# Refining a minibinder against EspC

The target is the excreted virulence factor EspC (type VII ESX, diderm) from Micromonosporaceae, or possibly one domain of it.

Target sequence: MPGDSSDEVRLIEDALLDEAAKWDRLSKDMAAVQAGLAGLELQTTAFFTNDPMKAQMAMAAYDQVWRLVTTLTGEAAREFNQIGGALRRANDFLQTTDQDSAQDLRGIYGPT

Starting binder sequence: MIKKLLKLLKKFKKLSKKIGKVAKKAEEDSSDDDIMDEFLSLVDENGKLLKEIKKIIKKIIEEID

Predicted starting complex, target first:
Amino acid sequence: MPGDSSDEVRLIEDALLDEAAKWDRLSKDMAAVQAGLAGLELQTTAFFTNDPMKAQMAMAAYDQVWRLVTTLTGEAAREFNQIGGALRRANDFLQTTDQDSAQDLRGIYGPT
Amino acid sequence: MIKKLLKLLKKFKKLSKKIGKVAKKAEEDSSDDDIMDEFLSLVDENGKLLKEIKKIIKKIIEEID
Repeated sequence: MPGDSSDEVRLIEDALLDEAAKWDRLSKDMAAVQAGLAGLELQTTAFFTNDPMKAQMAMAAYDQVWRLVTTLTGEAAREFNQIGGALRRANDFLQTTDQDSAQDLRGIYGPT
Repeated sequence: MIKKLLKLLKKFKKLSKKIGKVAKKAEEDSSDDDIMDEFLSLVDENGKLLKEIKKIIKKIIEEID
């Protein structure tokens, strides 16, 4: 099955980089959501007079949601960045292995 | 489902901004029942979005292992 091996390797290398870029973009999107949430934390003040018990319960629920989403988006950003990095290392390994194989062949069949 | 996650996060961020604006209005005019009802409704809607977001993020992370 030779013939098109270098074209297939190049397609795989390009696909790895394309996939890595998608995960990097997702990581940046998660980090941007997390950063945007930092300005959306509610300041707890006594400001509701009509139904202060319901207001406090709703504010506490929002705070819990805000903290959990902030944590989840930070974890996802980190995990997605690690996926992107792993795909780039796999691409670098493929490129290095191809160069080492070509150099090994030249060393065996080099100038006589 | 990554596209769905990004759509839900955008919606969550938009609702969170609206909640902040409504809460700030309520501090300025604490006697307005319509503002309180809007605040409670938005917090409830945001909590429902969180449940969907949490489920999708955990599924994605589990698949990475």

All structures and binding effects described here are computed predictions, not laboratory measurements.

## Candidate 1: L5A

The starting design is the first template, which a candidate replaces only by improving on it. Leu5, in the binder's first helix, rests against target Met30. With alanine there, computed binding goes down. No reliable complex is predicted, perhaps because a methyl group cannot cover the methionine as leucine does.

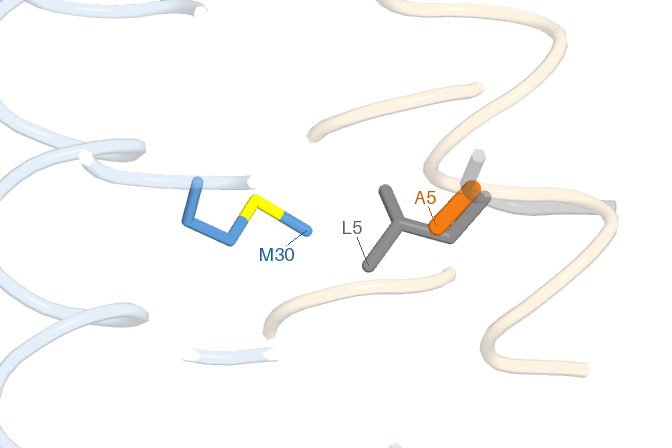
L5A beside target Met30, with the old side chain in gray, the new one in orange and the target in blue. These views use one predicted model apiece and draw its polar contacts as dashes; the text counts only contacts that most of the models share.

## Candidate 2: L50F

Leu50, in the binder's second helix, meets target Val65, Leu68 and Val69. Phenylalanine leaves computed binding about the same. The ring keeps Leu68 and Val69 but misses Val65, apparently exchanging one adequate hydrophobic fit for another.

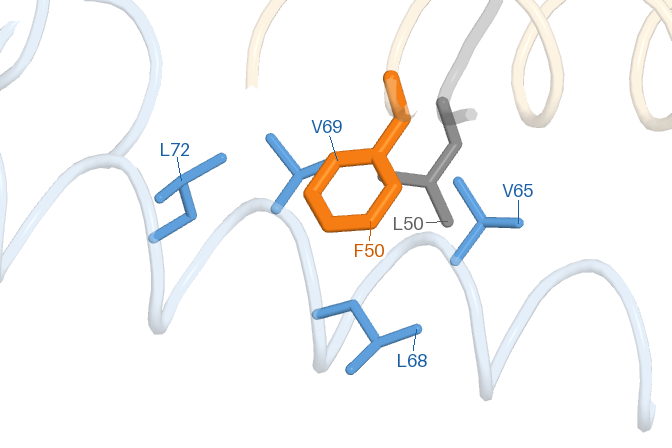
L50F with target Val65, Leu68, Val69 and Leu72.

## Candidate 3: K54T

Binder Lys54, in the second helix, lies against target Leu72. Computed binding falls with threonine, and the binder's placement becomes uncertain. Lysine's long hydrocarbon stem probably supplies a nonpolar contact that short, branched threonine cannot.

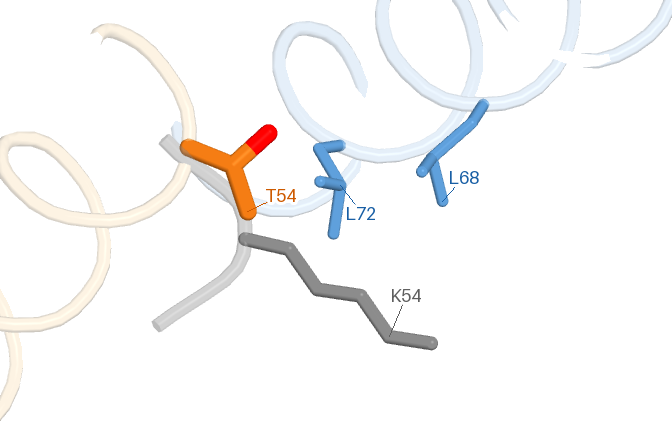
K54T near target Leu68 and Leu72.

## Candidate 4: F12V

Phe12, in the binder's first helix, sits among target Leu37, Val65 and Val69. Substituting valine lowers computed binding. No dependable binding arrangement emerges, suggesting that valine, although hydrophobic, is too small to bridge these side chains.

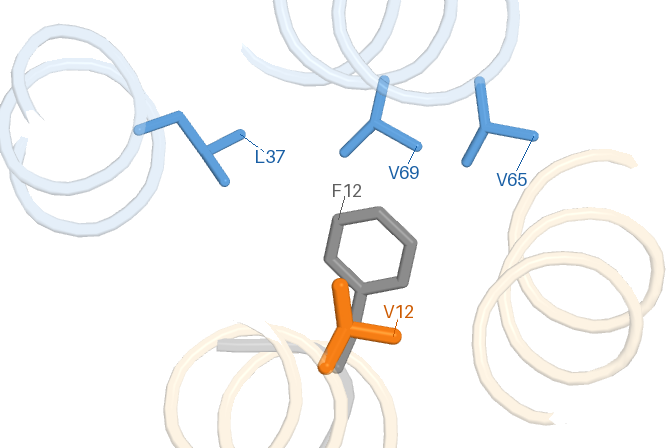
F12V laid onto the template's pose, with target Leu37, Val65 and Val69.

## Candidate 5: A26L

Near the end of the binder's first helix, Ala26 touches target Phe47 and Phe48. Computed binding goes down when it becomes leucine. The prediction does not settle on a complex, possibly because the target's aromatic loop leaves little room here.

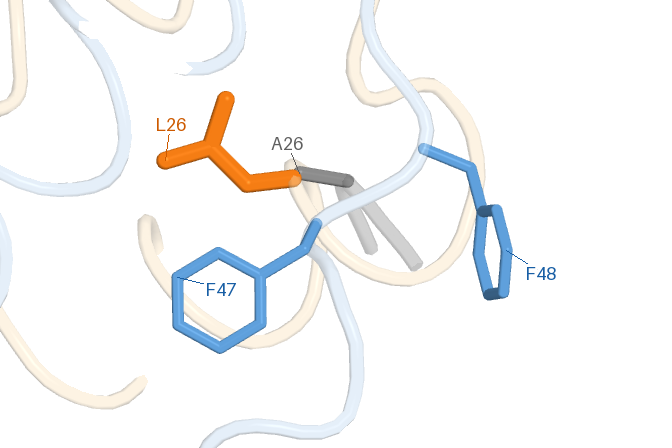
A26L beside target Phe47 and Phe48.

## Candidate 6: F39L

Binder Phe39, in the second helix, contacts target Leu42, Phe48, Ala58 and Met59. Leucine brings computed binding down, and the binder no longer docks convincingly. The broad ring likely spans the gap between the target's loop and helix better than leucine can.

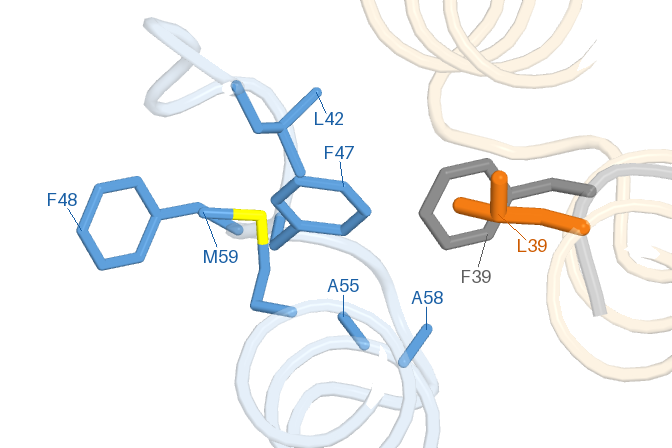
F39L among target Leu42, Phe47, Phe48, Ala55, Ala58 and Met59.

## Candidate 7: M36Y

Met36, early in the binder's second helix, leans on target Phe48 and Ala55. With tyrosine, computed binding goes up sharply, and this candidate becomes the template.

Tyr36 keeps Phe48 and trades Ala55 for the target's loop residues Asn50 and Asp51. A ring with a polar tip plausibly suits this mixed aromatic and polar loop. Other contacts shift too: binder Val43 gains target Ala58, while binder Leu40 loses it.

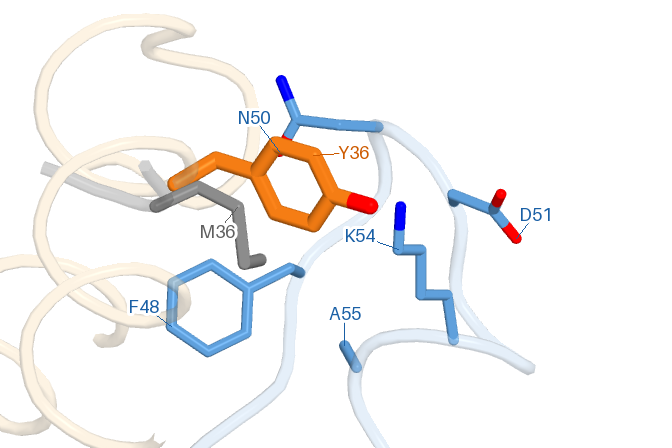
M36Y with target Phe48, Asn50, Asp51, Lys54 and Ala55.

## Candidate 8: N46Q

Binder Asn46, in the second helix, only grazes target Tyr62 and Val65. Lengthening it to glutamine sends computed binding steeply down, leaving no trustworthy complex. The extra methylene may crowd the interface, but the faint original contacts do not explain so large a loss.

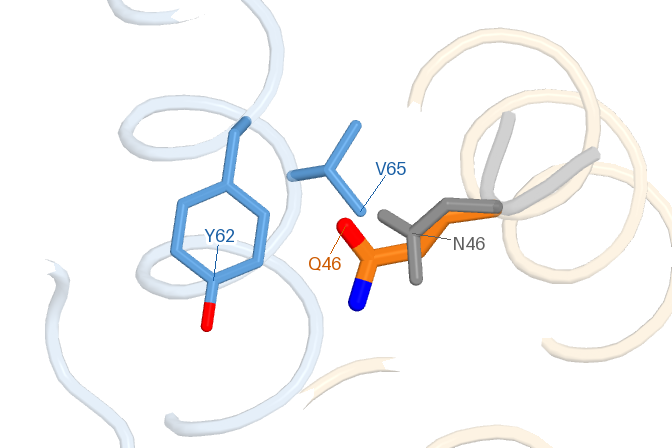
N46Q near target Tyr62 and Val65.

## Candidate 9: S16Q

Ser16, in the binder's first helix, touches target Leu40 and Tyr62. Computed binding holds roughly steady with glutamine, so serine stays. Gln16 keeps both neighbours and forms a hydrogen bond to Tyr62, but binder Val43 loses its contact with that tyrosine, which may cancel the benefit.

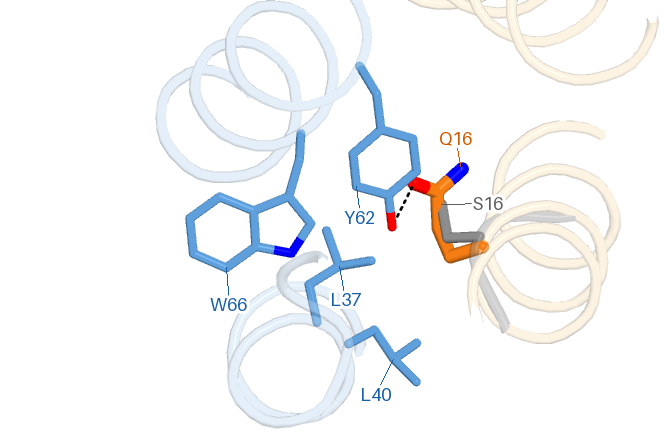
S16Q with target Leu37, Leu40, Tyr62 and Trp66.

## Candidate 10: L9F

In the binder's first helix, Leu9 nestles against target Met30, Val33 and Thr73. Phenylalanine reduces computed binding. It reaches the same partners, but binder Ser16 loses target Tyr62, and binder Glu27 loses its hydrogen bond to target Thr45. Although other contacts form, accommodating the ring may disturb the wider fit.

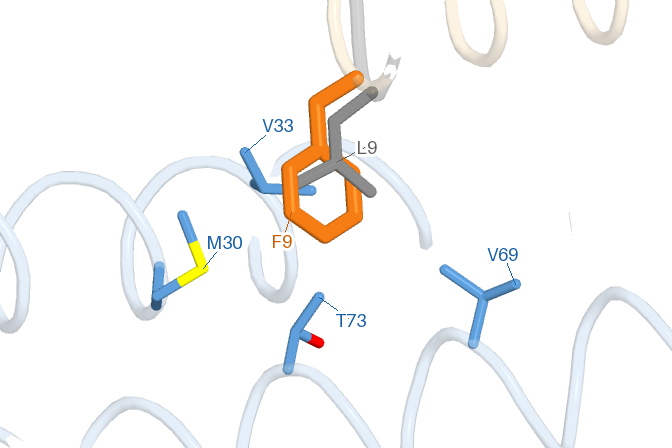
L9F among target Met30, Val33, Val69 and Thr73.

## Candidate 11: S31G

Ser31, in the loop joining the binder's helices, makes a backbone hydrogen bond with target Asn50. Computed binding drops on substitution with glycine. Gly31 has no consistent partner on the target, and its flexibility may loosen the turn that positioned the bond.

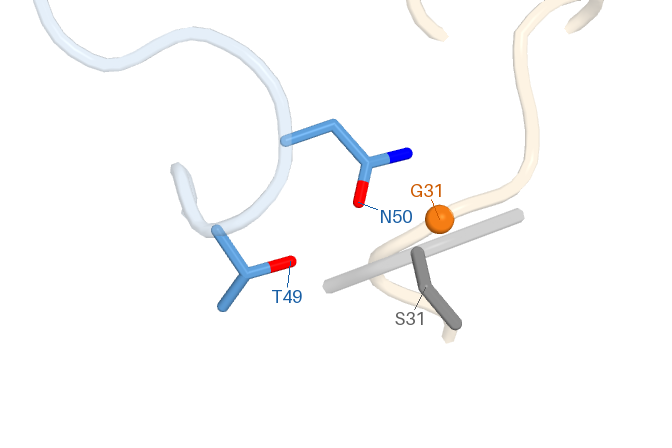
S31G beside target Thr49 and Asn50.

## Candidate 12: L40M

The binder's Leu40, in the second helix, contacts the target's Lys54. With methionine, computed binding goes down. The new side chain lies on target Ala58 and Ala61 instead, while binder Leu6, Leu9 and Ser16 lose contacts. These first-helix losses may outweigh gains near the binder's loop.

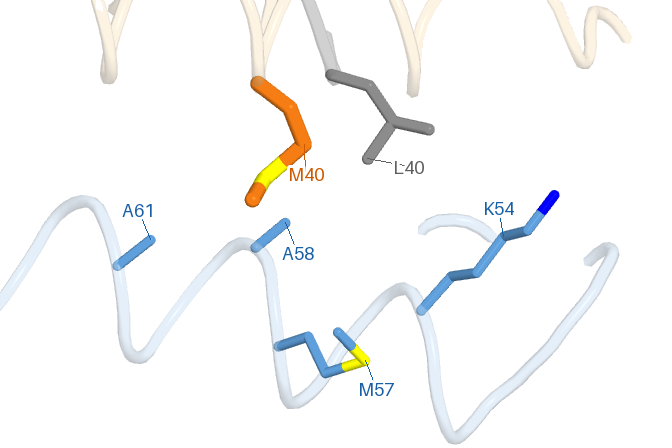
L40M with target Lys54, Met57, Ala58 and Ala61.

## Candidate 13: L50A

In the current template, binder Leu50 touches target Val65 and Leu68. Trimming it to alanine raises computed binding, making M36Y/L50A the template.

Ala50 retains only Val65, and the distant binder Glu27 moves from target Thr45 to Thr44. Replacing leucine may let the binder settle differently, though the local contacts do not account for the gain.

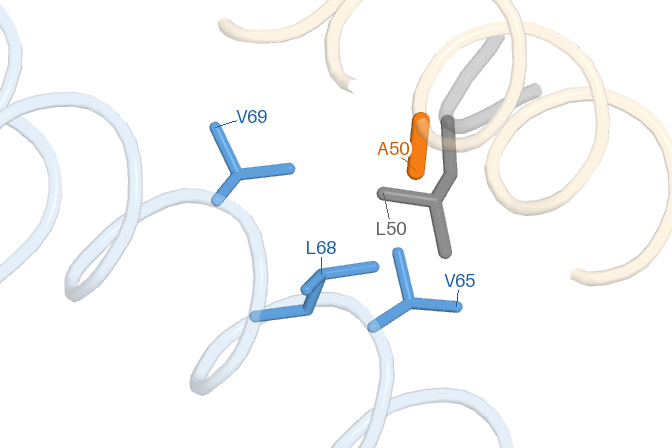
L50A facing target Val65, Leu68 and Val69.

## Candidate 14: A50M

Binder Ala50 contacts just target Val65. Methionine makes little difference to computed binding, and alanine is kept. Met50 additionally reaches target Leu68 and Val69, but binder Lys54 loses Leu68, so the longer side chain may partly take over surface that was already covered.

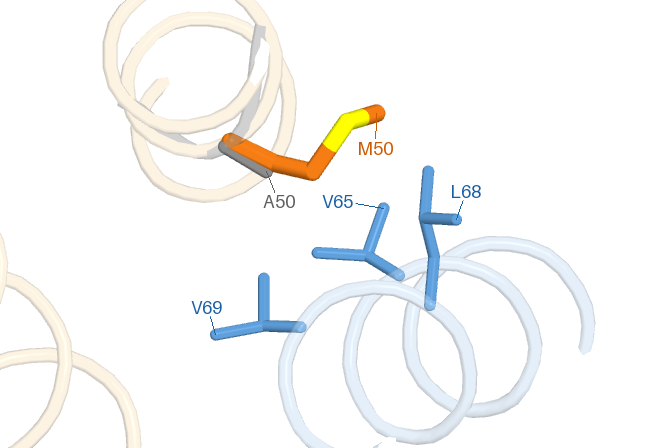
A50M facing target Val65, Leu68 and Val69.

## Candidate 15: F12W

Binder Phe12 still bridges target Leu37, Val65 and Val69. Computed binding plunges with tryptophan. Trp12 keeps Leu37 and Val69 but loses Val65, and nearby binder Leu9 parts from target Val33 and Thr73. Since valine is also unfavorable, the site appears to suit phenylalanine's particular size and shape.

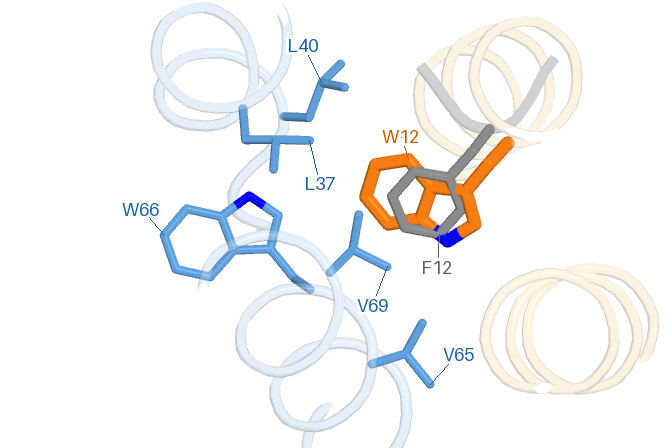
F12W among target Leu37, Leu40, Val65, Trp66 and Val69.

## Candidate 16: A50E

This substitution puts a charged glutamate where binder Ala50 meets target Val65. Computed binding is essentially unchanged, and the template stands. Like methionine, Glu50 touches target Val65, Leu68 and Val69 while binder Lys54 loses Leu68. Its stem may lie along the hydrophobic patch with the charge exposed to water.

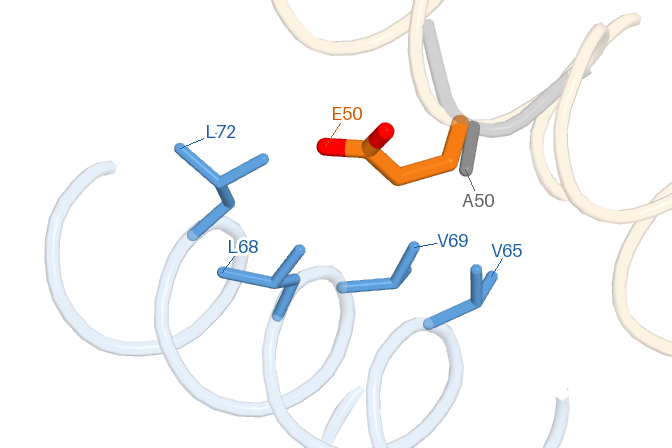
A50E with target Val65, Leu68, Val69 and Leu72.

## Candidate 17: K13L

Lys13, in the binder's first helix, rests on target Val33. Computed binding goes up with leucine, and the template becomes K13L/M36Y/L50A.

Leu13 keeps Val33 and adds target Gly36 and Leu37. Glycine leaves a shallow hollow on a helix, and a branched, nonpolar side chain probably covers it better than lysine, extending the hydrophobic patch around binder Phe12.

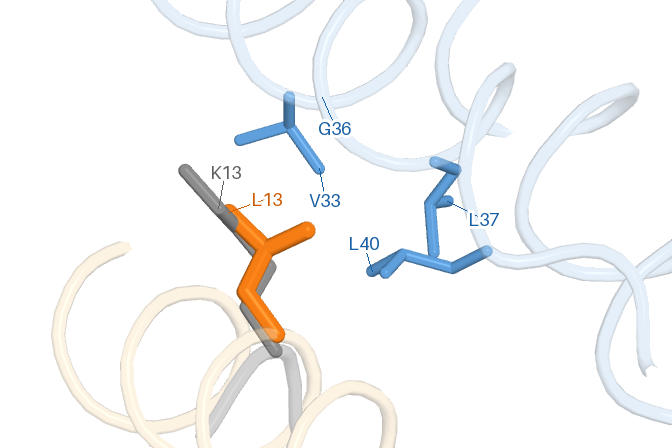
K13L against target Val33, Gly36, Leu37 and Leu40.

## Candidate 18: S16Q

Glutamine is tried again at binder position 16, where serine now touches only target Tyr62. This time computed binding declines, and serine remains.

Gln16 again contacts target Leu40 and Tyr62, with a hydrogen bond to the tyrosine. However, binder Leu13 loses target Gly36, and binder Phe39 trades target Met59 for Ala58. Glutamine may compete for space with Leu13, one helical turn away, which would explain why it is neutral in the earlier template.

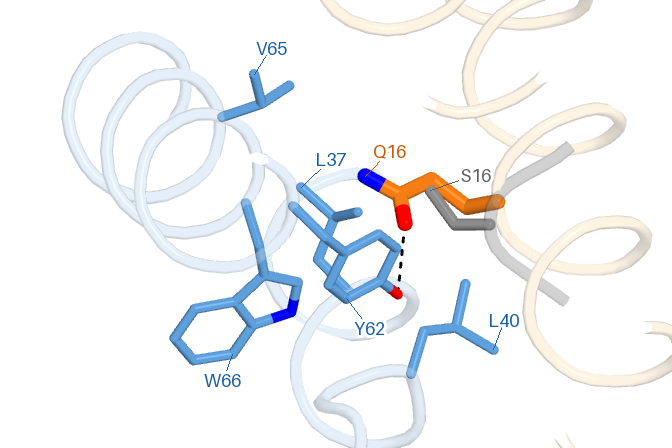
S16Q with target Leu37, Leu40, Tyr62, Val65 and Trp66.

## The final design

The best design is candidate 17, K13L/M36Y/L50A. Its computed binding is far above that of the starting design, and its interface is predicted with confidence.

Final binder sequence: MIKKLLKLLKKFLKLSKKIGKVAKKAEEDSSDDDIYDEFLSLVDENGKLAKEIKKIIKKIIEEID

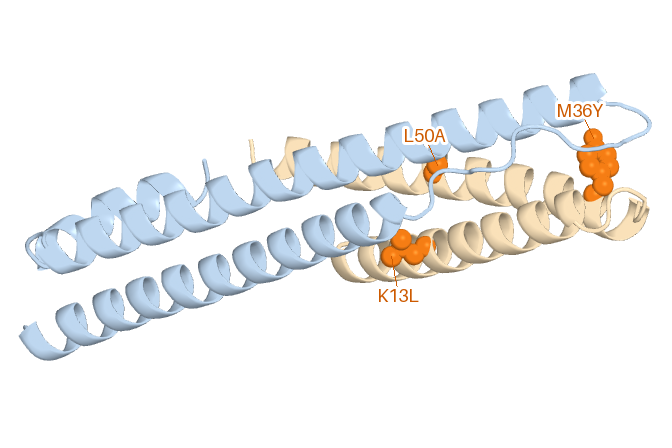
The final complex, with the target in pale blue, the binder in pale orange and the K13L/M36Y/L50A side chains as orange spheres.

## What this target wants from a binder

The predictions favor a largely hydrophobic face of well-fitted side chains along the target's helices. On the binder's first helix, leucines at 5, 9 and 13 cover the target from Met30 to Leu37, and Phe12 bridges across to target Val65 and Val69. On the second helix, the long stem of binder Lys54 covers target Leu68 and Leu72, and leucine is preferred to methionine at position 40.

Around the target's loop from Leu42 to Asp51, the predictions favor aromatic residues at binder positions 36 and 39. In the final model, Tyr36 lies against target Phe47, Thr49 and Ala55 and hydrogen-bonds to the backbone of Asp51 and Ala55, while Phe39 meets target Leu42, Phe47 and Met59. Nearby, the binder does better with alanine than leucine at 26, and with serine than glycine at 31.

The predictions argue against shrinking binder positions 5, 12, 39 and 54, and against enlarging 9, 12, 26 and 46, or 16 once Leu13 is present. Position 50 is more permissive: alanine improves on leucine, and methionine and glutamate do about as well as alanine. Across this surface, an added contact or hydrogen bond does not by itself raise computed binding, so each needs weighing against what the rest of the interface gives up.